A phenylalanine on one of the target's helices sat in the middle of this site, with a tryptophan-bearing helix nearby. The target was a Bacteroidales protein of the 4'-phosphopantetheinyl transferase superfamily, and the binder was a nanobody, numbered sequentially here. All structures and binding effects below were model predictions, not experimental findings.

Target: MLRINDNIETVSEDTLIAEMALLPQWRRQEALRYKHMTGRRESVMAFRLLQEMTGIRDLEFVIGEHGKPSIKGHPELHFNLSHCHCAVACAVDDAPVGVDIERVGRYKRFLAECTLSDDEFHHIHYSSPDTSVPRPSAETDLLFTVLWTKKEALIKLLGIGIGSAEHIRNVLADYDGKVLFDTVVDKSGRYVCTEARFLSCAKLLMFGKKQ

Starting nanobody: QVQLQESGGGLVQAGGSLRLSCAASGGTSSIKAMAWFRQAPGKAREFAAGIVVKSGYTDYEDSVKGRFTISRDNAKNTMYLQMNSLKPEDTAVYYCAAFADRPTGSLDLEVLRDYWGKGTQVTVSS

That phenylalanine, target F110, started out surrounded by binder A33, F47, V52, Y57, D59, F99 and L109, while CDR3 reached over to target W148 and I155. Every change was made on the binder's parent, meaning the best design so far.

## Step 1: A33T/R102S

Following A33T/R102S, the complex showed greatly impaired predicted binding. In CDR1, T33 kept target F110 and added C114, but in CDR3, S102 lost the arginine's packing on target H167. The pose shifted, and despite some new contacts, binder F99 left target F110 and binder P103 left target H167 and I168.

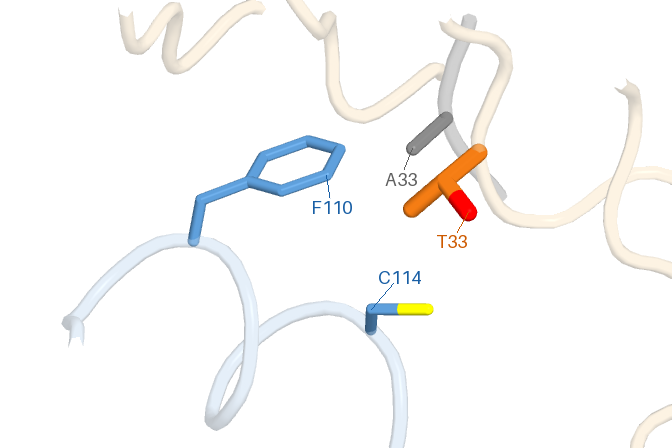
A33T beside target F110 and C114, with the old side chain gray, the new one orange and target residues blue. Dashes in these pictures mark polar contacts in a single prediction; the discussion ignores those that don't recur across predictions.

## Step 2: D59L/P103F/L107F

Consider D59L/P103F/L107F: predicted affinity rose, and this became the parent. In CDR3, proline had touched target I155, H167 and I168; F103 dropped H167 but added T115, W148, K151 and E152. F107 kept target R106 and W148, trading F144 for E102 and L111. In CDR2, L59 stayed on target F110 but gave up the salt bridge to K108. The larger rings plausibly buried more surface, though no change was tested alone.

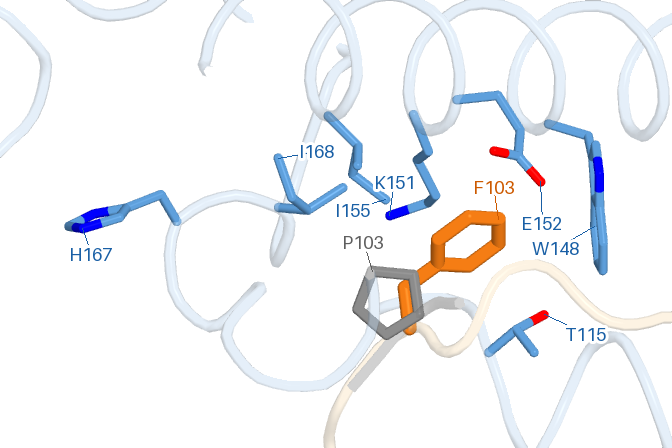
P103F among target T115, W148, K151, E152, I155, H167 and I168.

## Step 3: Y57S/F103L/F107L

So here was the deal with Y57S/F103L/F107L: it was predicted to bind much worse. CDR2's Y57 had covered target R109 and F110, whereas serine held nothing steadily. L103 lost target T115 and I168, while L107 kept its predecessor's partners and added F144. New polar contacts to target E152 and R106 apparently could not offset the lost packing.

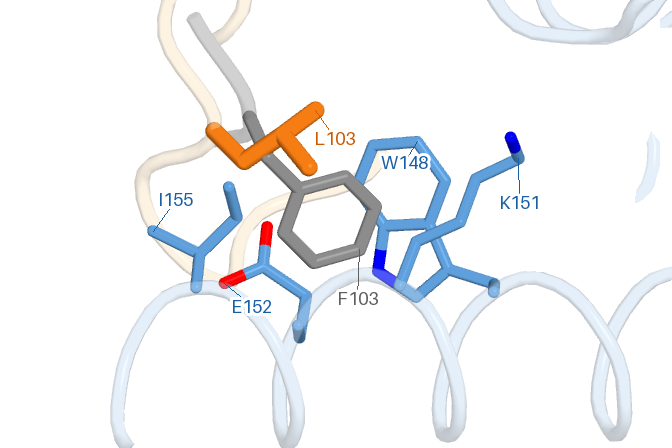
F103L near target W148, K151, E152 and I155, with the old binder superimposed on the new pose.

## Step 4: I51L/T104S

Looking at I51L/T104S, the predicted verdict was neutral, and the parent stayed. Before and after, CDR2 position 51 only grazed target F110, and CDR3 position 104 only grazed target I162. Conservative swaps at such marginal contacts probably had little to disturb.

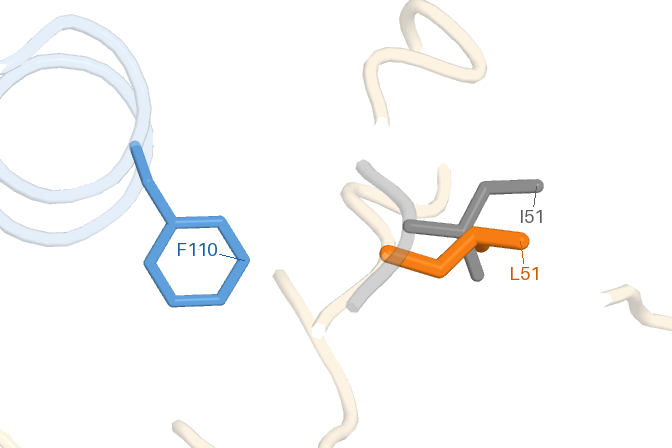
I51L beside target F110.

## Step 5: G50N/S106I/F107I

Next came G50N/S106I/F107I, and the verdict was a severely impaired binder in the predictions. No reliable pose emerged. Binder G50 had brushed target F110, and binder S106 had brushed target L111 and W148, so larger residues may have crowded those spots. The ring at binder 107 was also gone.

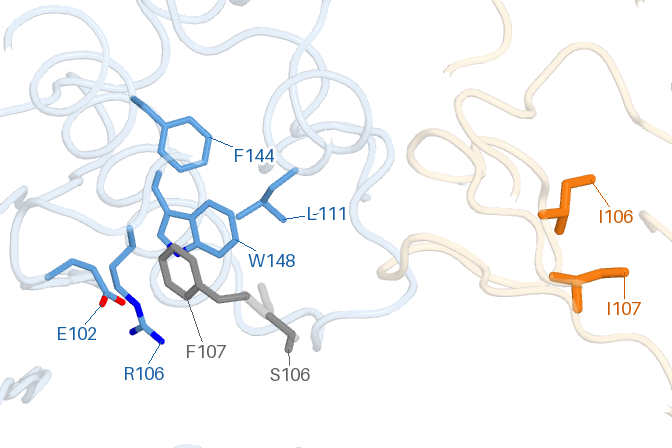
F107I and S106I overlaid on the parent's pose, near target E102, R106, L111, F144 and W148.

## Step 6: K32Y/S106W

Under K32Y/S106W, the modelled interaction was strongly disfavoured. The complex could not be placed with confidence. CDR1's K32 had packed on target C114 and hydrogen-bonded to the L116 backbone. Tyrosine may have suited that spot poorly, or tryptophan may have been too bulky at 106.

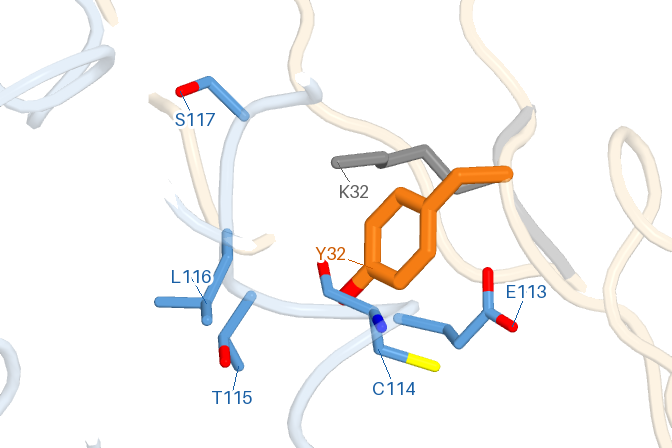
K32Y overlaid on the parent's pose, near target E113, C114, T115, L116 and S117.

## Step 7: R102M/G105R

Following R102M/G105R, computed binding was impaired. Binder position 102 remained peripheral. R105 replaced a glycine that had skimmed target W148 and E152, gaining a salt bridge and backbone hydrogen bond to E152, plus packing on I162. However, binder D101 lost its salt bridge to target R169, which may have outweighed those gains.

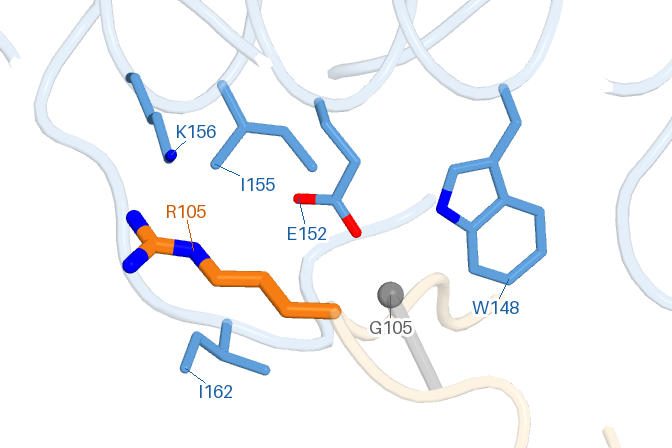
G105R among target W148, E152, I155, K156 and I162.

## Step 8: S55F/F103T/F107Y

Consider S55F/F103T/F107Y: expected affinity fell sharply. CDR2's S55 had hydrogen-bonded to target E113, which a phenylalanine side chain could not do. Threonine offered far less surface than F103, and tyrosine added a hydroxyl to a packed ring. Without a trustworthy pose, the causes could not be separated.

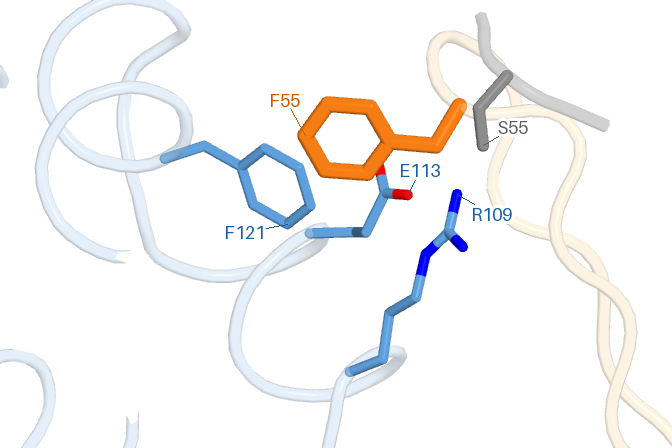
S55F overlaid on the parent's pose, near target R109, E113 and F121.

## Step 9: K54E/A100V/F107L

The deal with K54E/A100V/F107L was that it bound far worse in the predictions. No convincing pose was found. CDR2's K54 had formed a salt bridge with target D118, so glutamate would likely have been repelled. Valine also added bulk where binder A100 had grazed target C114, and leucine removed the ring at 107.

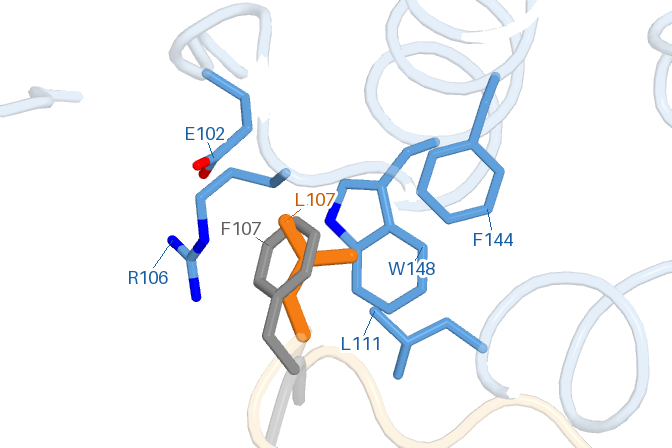
F107L with target E102, R106, L111, F144 and W148.

## Step 10: K32A/F103L/L112Y

Looking at K32A/F103L/L112Y, the predicted verdict was strongly unfavorable. The binder's placement was uncertain. Alanine removed the lysine that had reached the target backbone, leucine shrank the broad contact at 103, and tyrosine enlarged a CDR3 residue already resting on target T115. Any of these could have contributed.

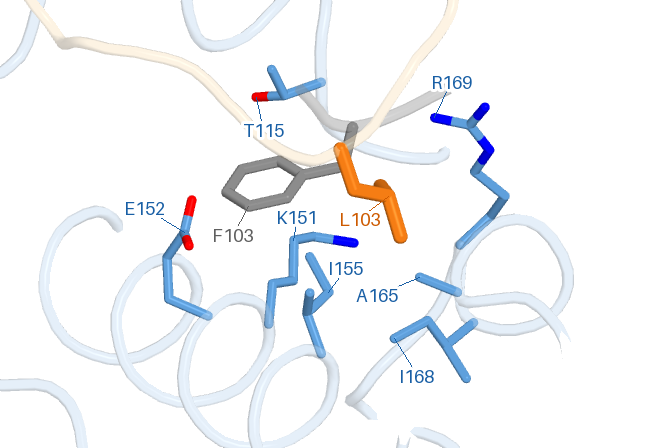
F103L with target T115, K151, E152, I155, A165, I168 and R169.

## Step 11: I51V/Y57L/R102H

For I51V/Y57L/R102H, the computed verdict was a badly impaired binder. There was no dependable pose. Binder I51 and R102 had made only glancing contacts, so losing Y57's flat ring over target R109 and F110 was the obvious suspect, though unproven.

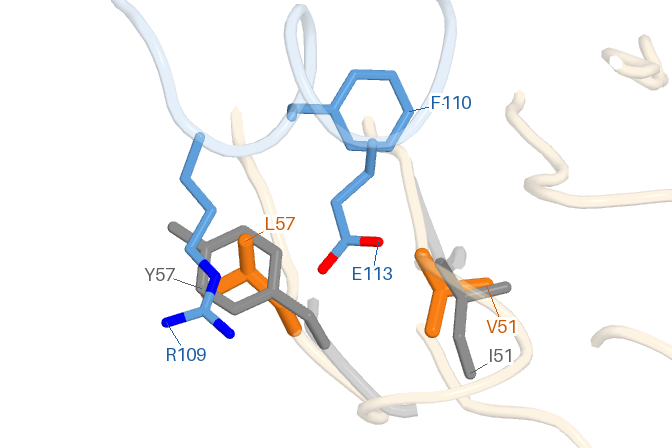
Y57L and I51V near target R109, F110 and E113.

## Step 12: I51A/D101V/F103M

Under I51A/D101V/F103M, the predicted interaction was heavily disfavoured. A51 still only brushed target F110. V101 exchanged the salt bridge to target R169 for packing on E166 and I168. M103 kept target K151, E152 and I168 but lost T115, W148 and I155. Losing both a charge pair and broad packing probably added up.

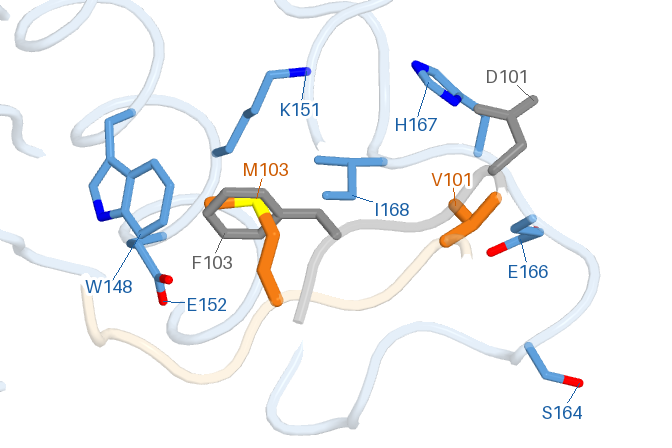
F103M and D101V near target W148, K151, E152, S164, E166, H167 and I168.

## Step 13: F99V/F107M

Following F99V/F107M, modelled binding was essentially unchanged, and the parent stayed. In CDR3, V99 kept target C114 but let go of F110. M107 reached the same target residues as the ring had: E102, R106, L111 and W148. This suggested that neither position strictly needed an aromatic.

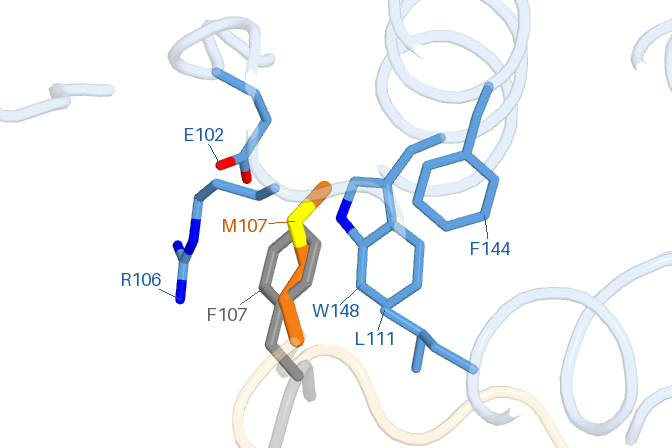
F107M among target E102, R106, L111, F144 and W148.

## Step 14: I51V/F103M

Consider I51V/F103M: predicted affinity was lowered. Position 51 stayed marginal, while M103 kept the ring's target partners except I168. Binder G105 gained a backbone hydrogen bond to target E152, and binder F107 picked up target F144. Methionine probably filled this space less well than phenylalanine, although I51V could not be excluded.

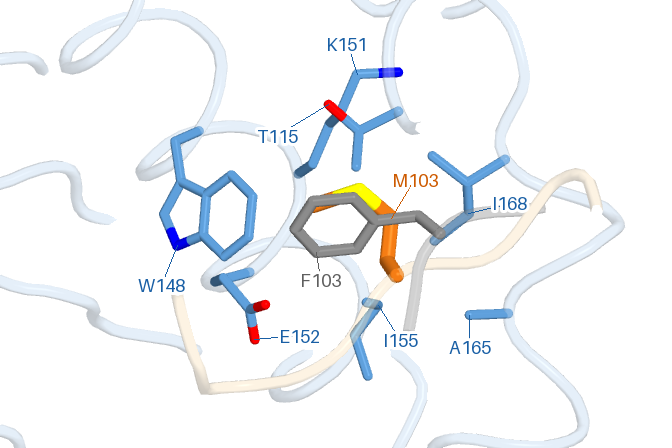
F103M among target T115, W148, K151, E152, I155, A165 and I168.

## Step 15: A100D/D101F/F107Y

Here was the deal with A100D/D101F/F107Y: computed binding was much worse. D100 made no lasting contact, and F101 packed on target C114 and T115 instead of pairing with R169. Y107 kept the old contacts and added target F144. Moving the acid one position along apparently did not replace the salt bridge, and the new hydroxyl may also have been costly.

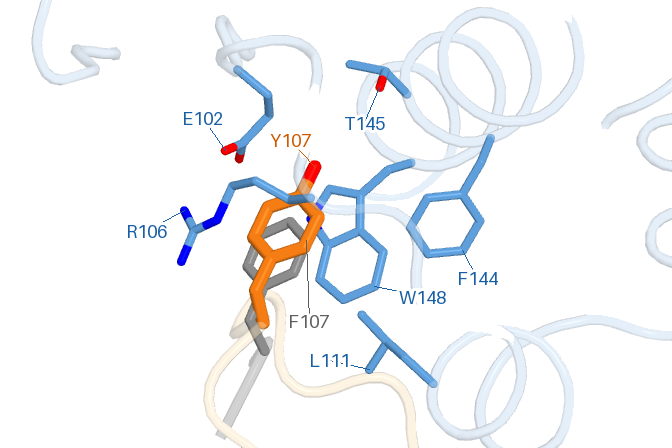
F107Y among target E102, R106, L111, F144, T145 and W148.

## Step 16: V52I/R113F

Looking at V52I/R113F, the predicted verdict was favorable, and this became the parent. In CDR2, I52 kept valine's packing on target F110 and E113 with an extra carbon. In CDR3, R113 had made no stable contact, whereas F113 packed on target F110. The added nonpolar surface plausibly paid off, even though binder F99 and L109 left that ring, and binder K32 lost its bond to target L116 and approached the like-charged R169.

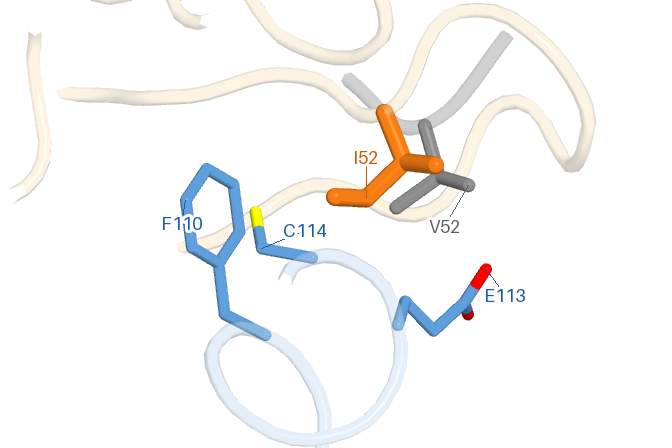
V52I beside target F110, E113 and C114.

## Step 17: V53I/D101L

With V53I/D101L, the predicted verdict was an impaired binder. CDR2 position 53 had no steady contact either way. L101 gave up the salt bridge to target R169 and found no replacement, making it the likelier cause.

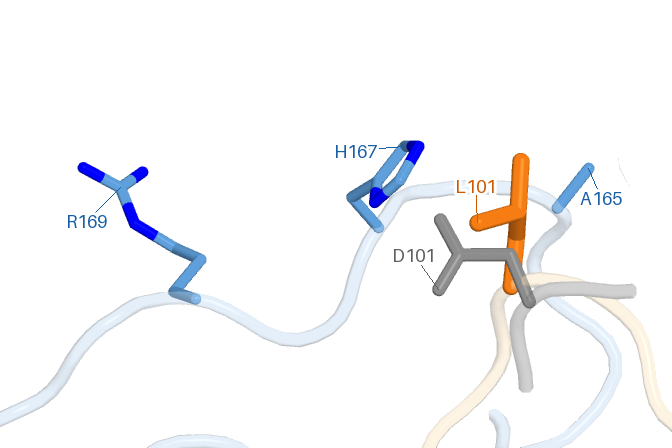
D101L near target A165, H167 and R169.

## What the target wanted

The best design came from step 16 and carried V52I/D59L/P103F/L107F/R113F. It was predicted to bind far better than the start, with moderate confidence in its interface.

Final nanobody: QVQLQESGGGLVQAGGSLRLSCAASGGTSSIKAMAWFRQAPGKAREFAAGIIVKSGYTLYEDSVKGRFTISRDNAKNTMYLQMNSLKPEDTAVYYCAAFADRFTGSFDLEVLFDYWGKGTQVTVSS

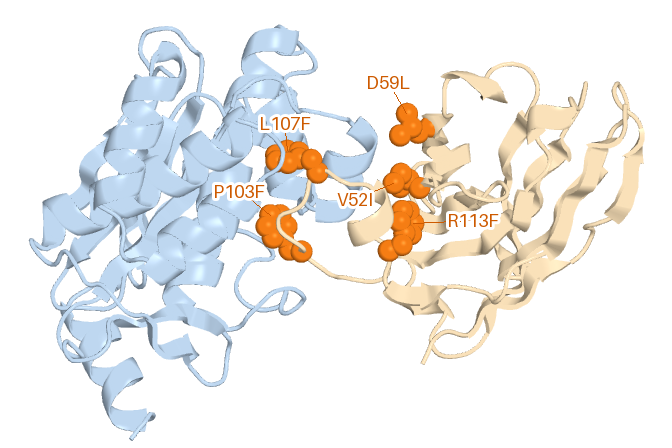
The final complex, with the target pale blue, the binder pale orange and side chains that differ from the start as orange spheres.

The predictions favored nonpolar packing around target F110, supplied by binder A33, I52, Y57, L59 and F113. Against target W148, they favored phenylalanine at binder 103 and a large hydrophobe at 107, where methionine also appeared acceptable. The favored polar contacts were binder D101 with target R169, binder K54 with target D118, binder S55 with target E113, and binder K32 with the backbone around target C114.

Since changes always came in groups, the cautions were inferences. Every variant that replaced binder K32, Y57, D101 or F103, or enlarged S106, fared worse in the predictions. Those were the changes to avoid, along with trading an existing salt bridge for extra contacts elsewhere.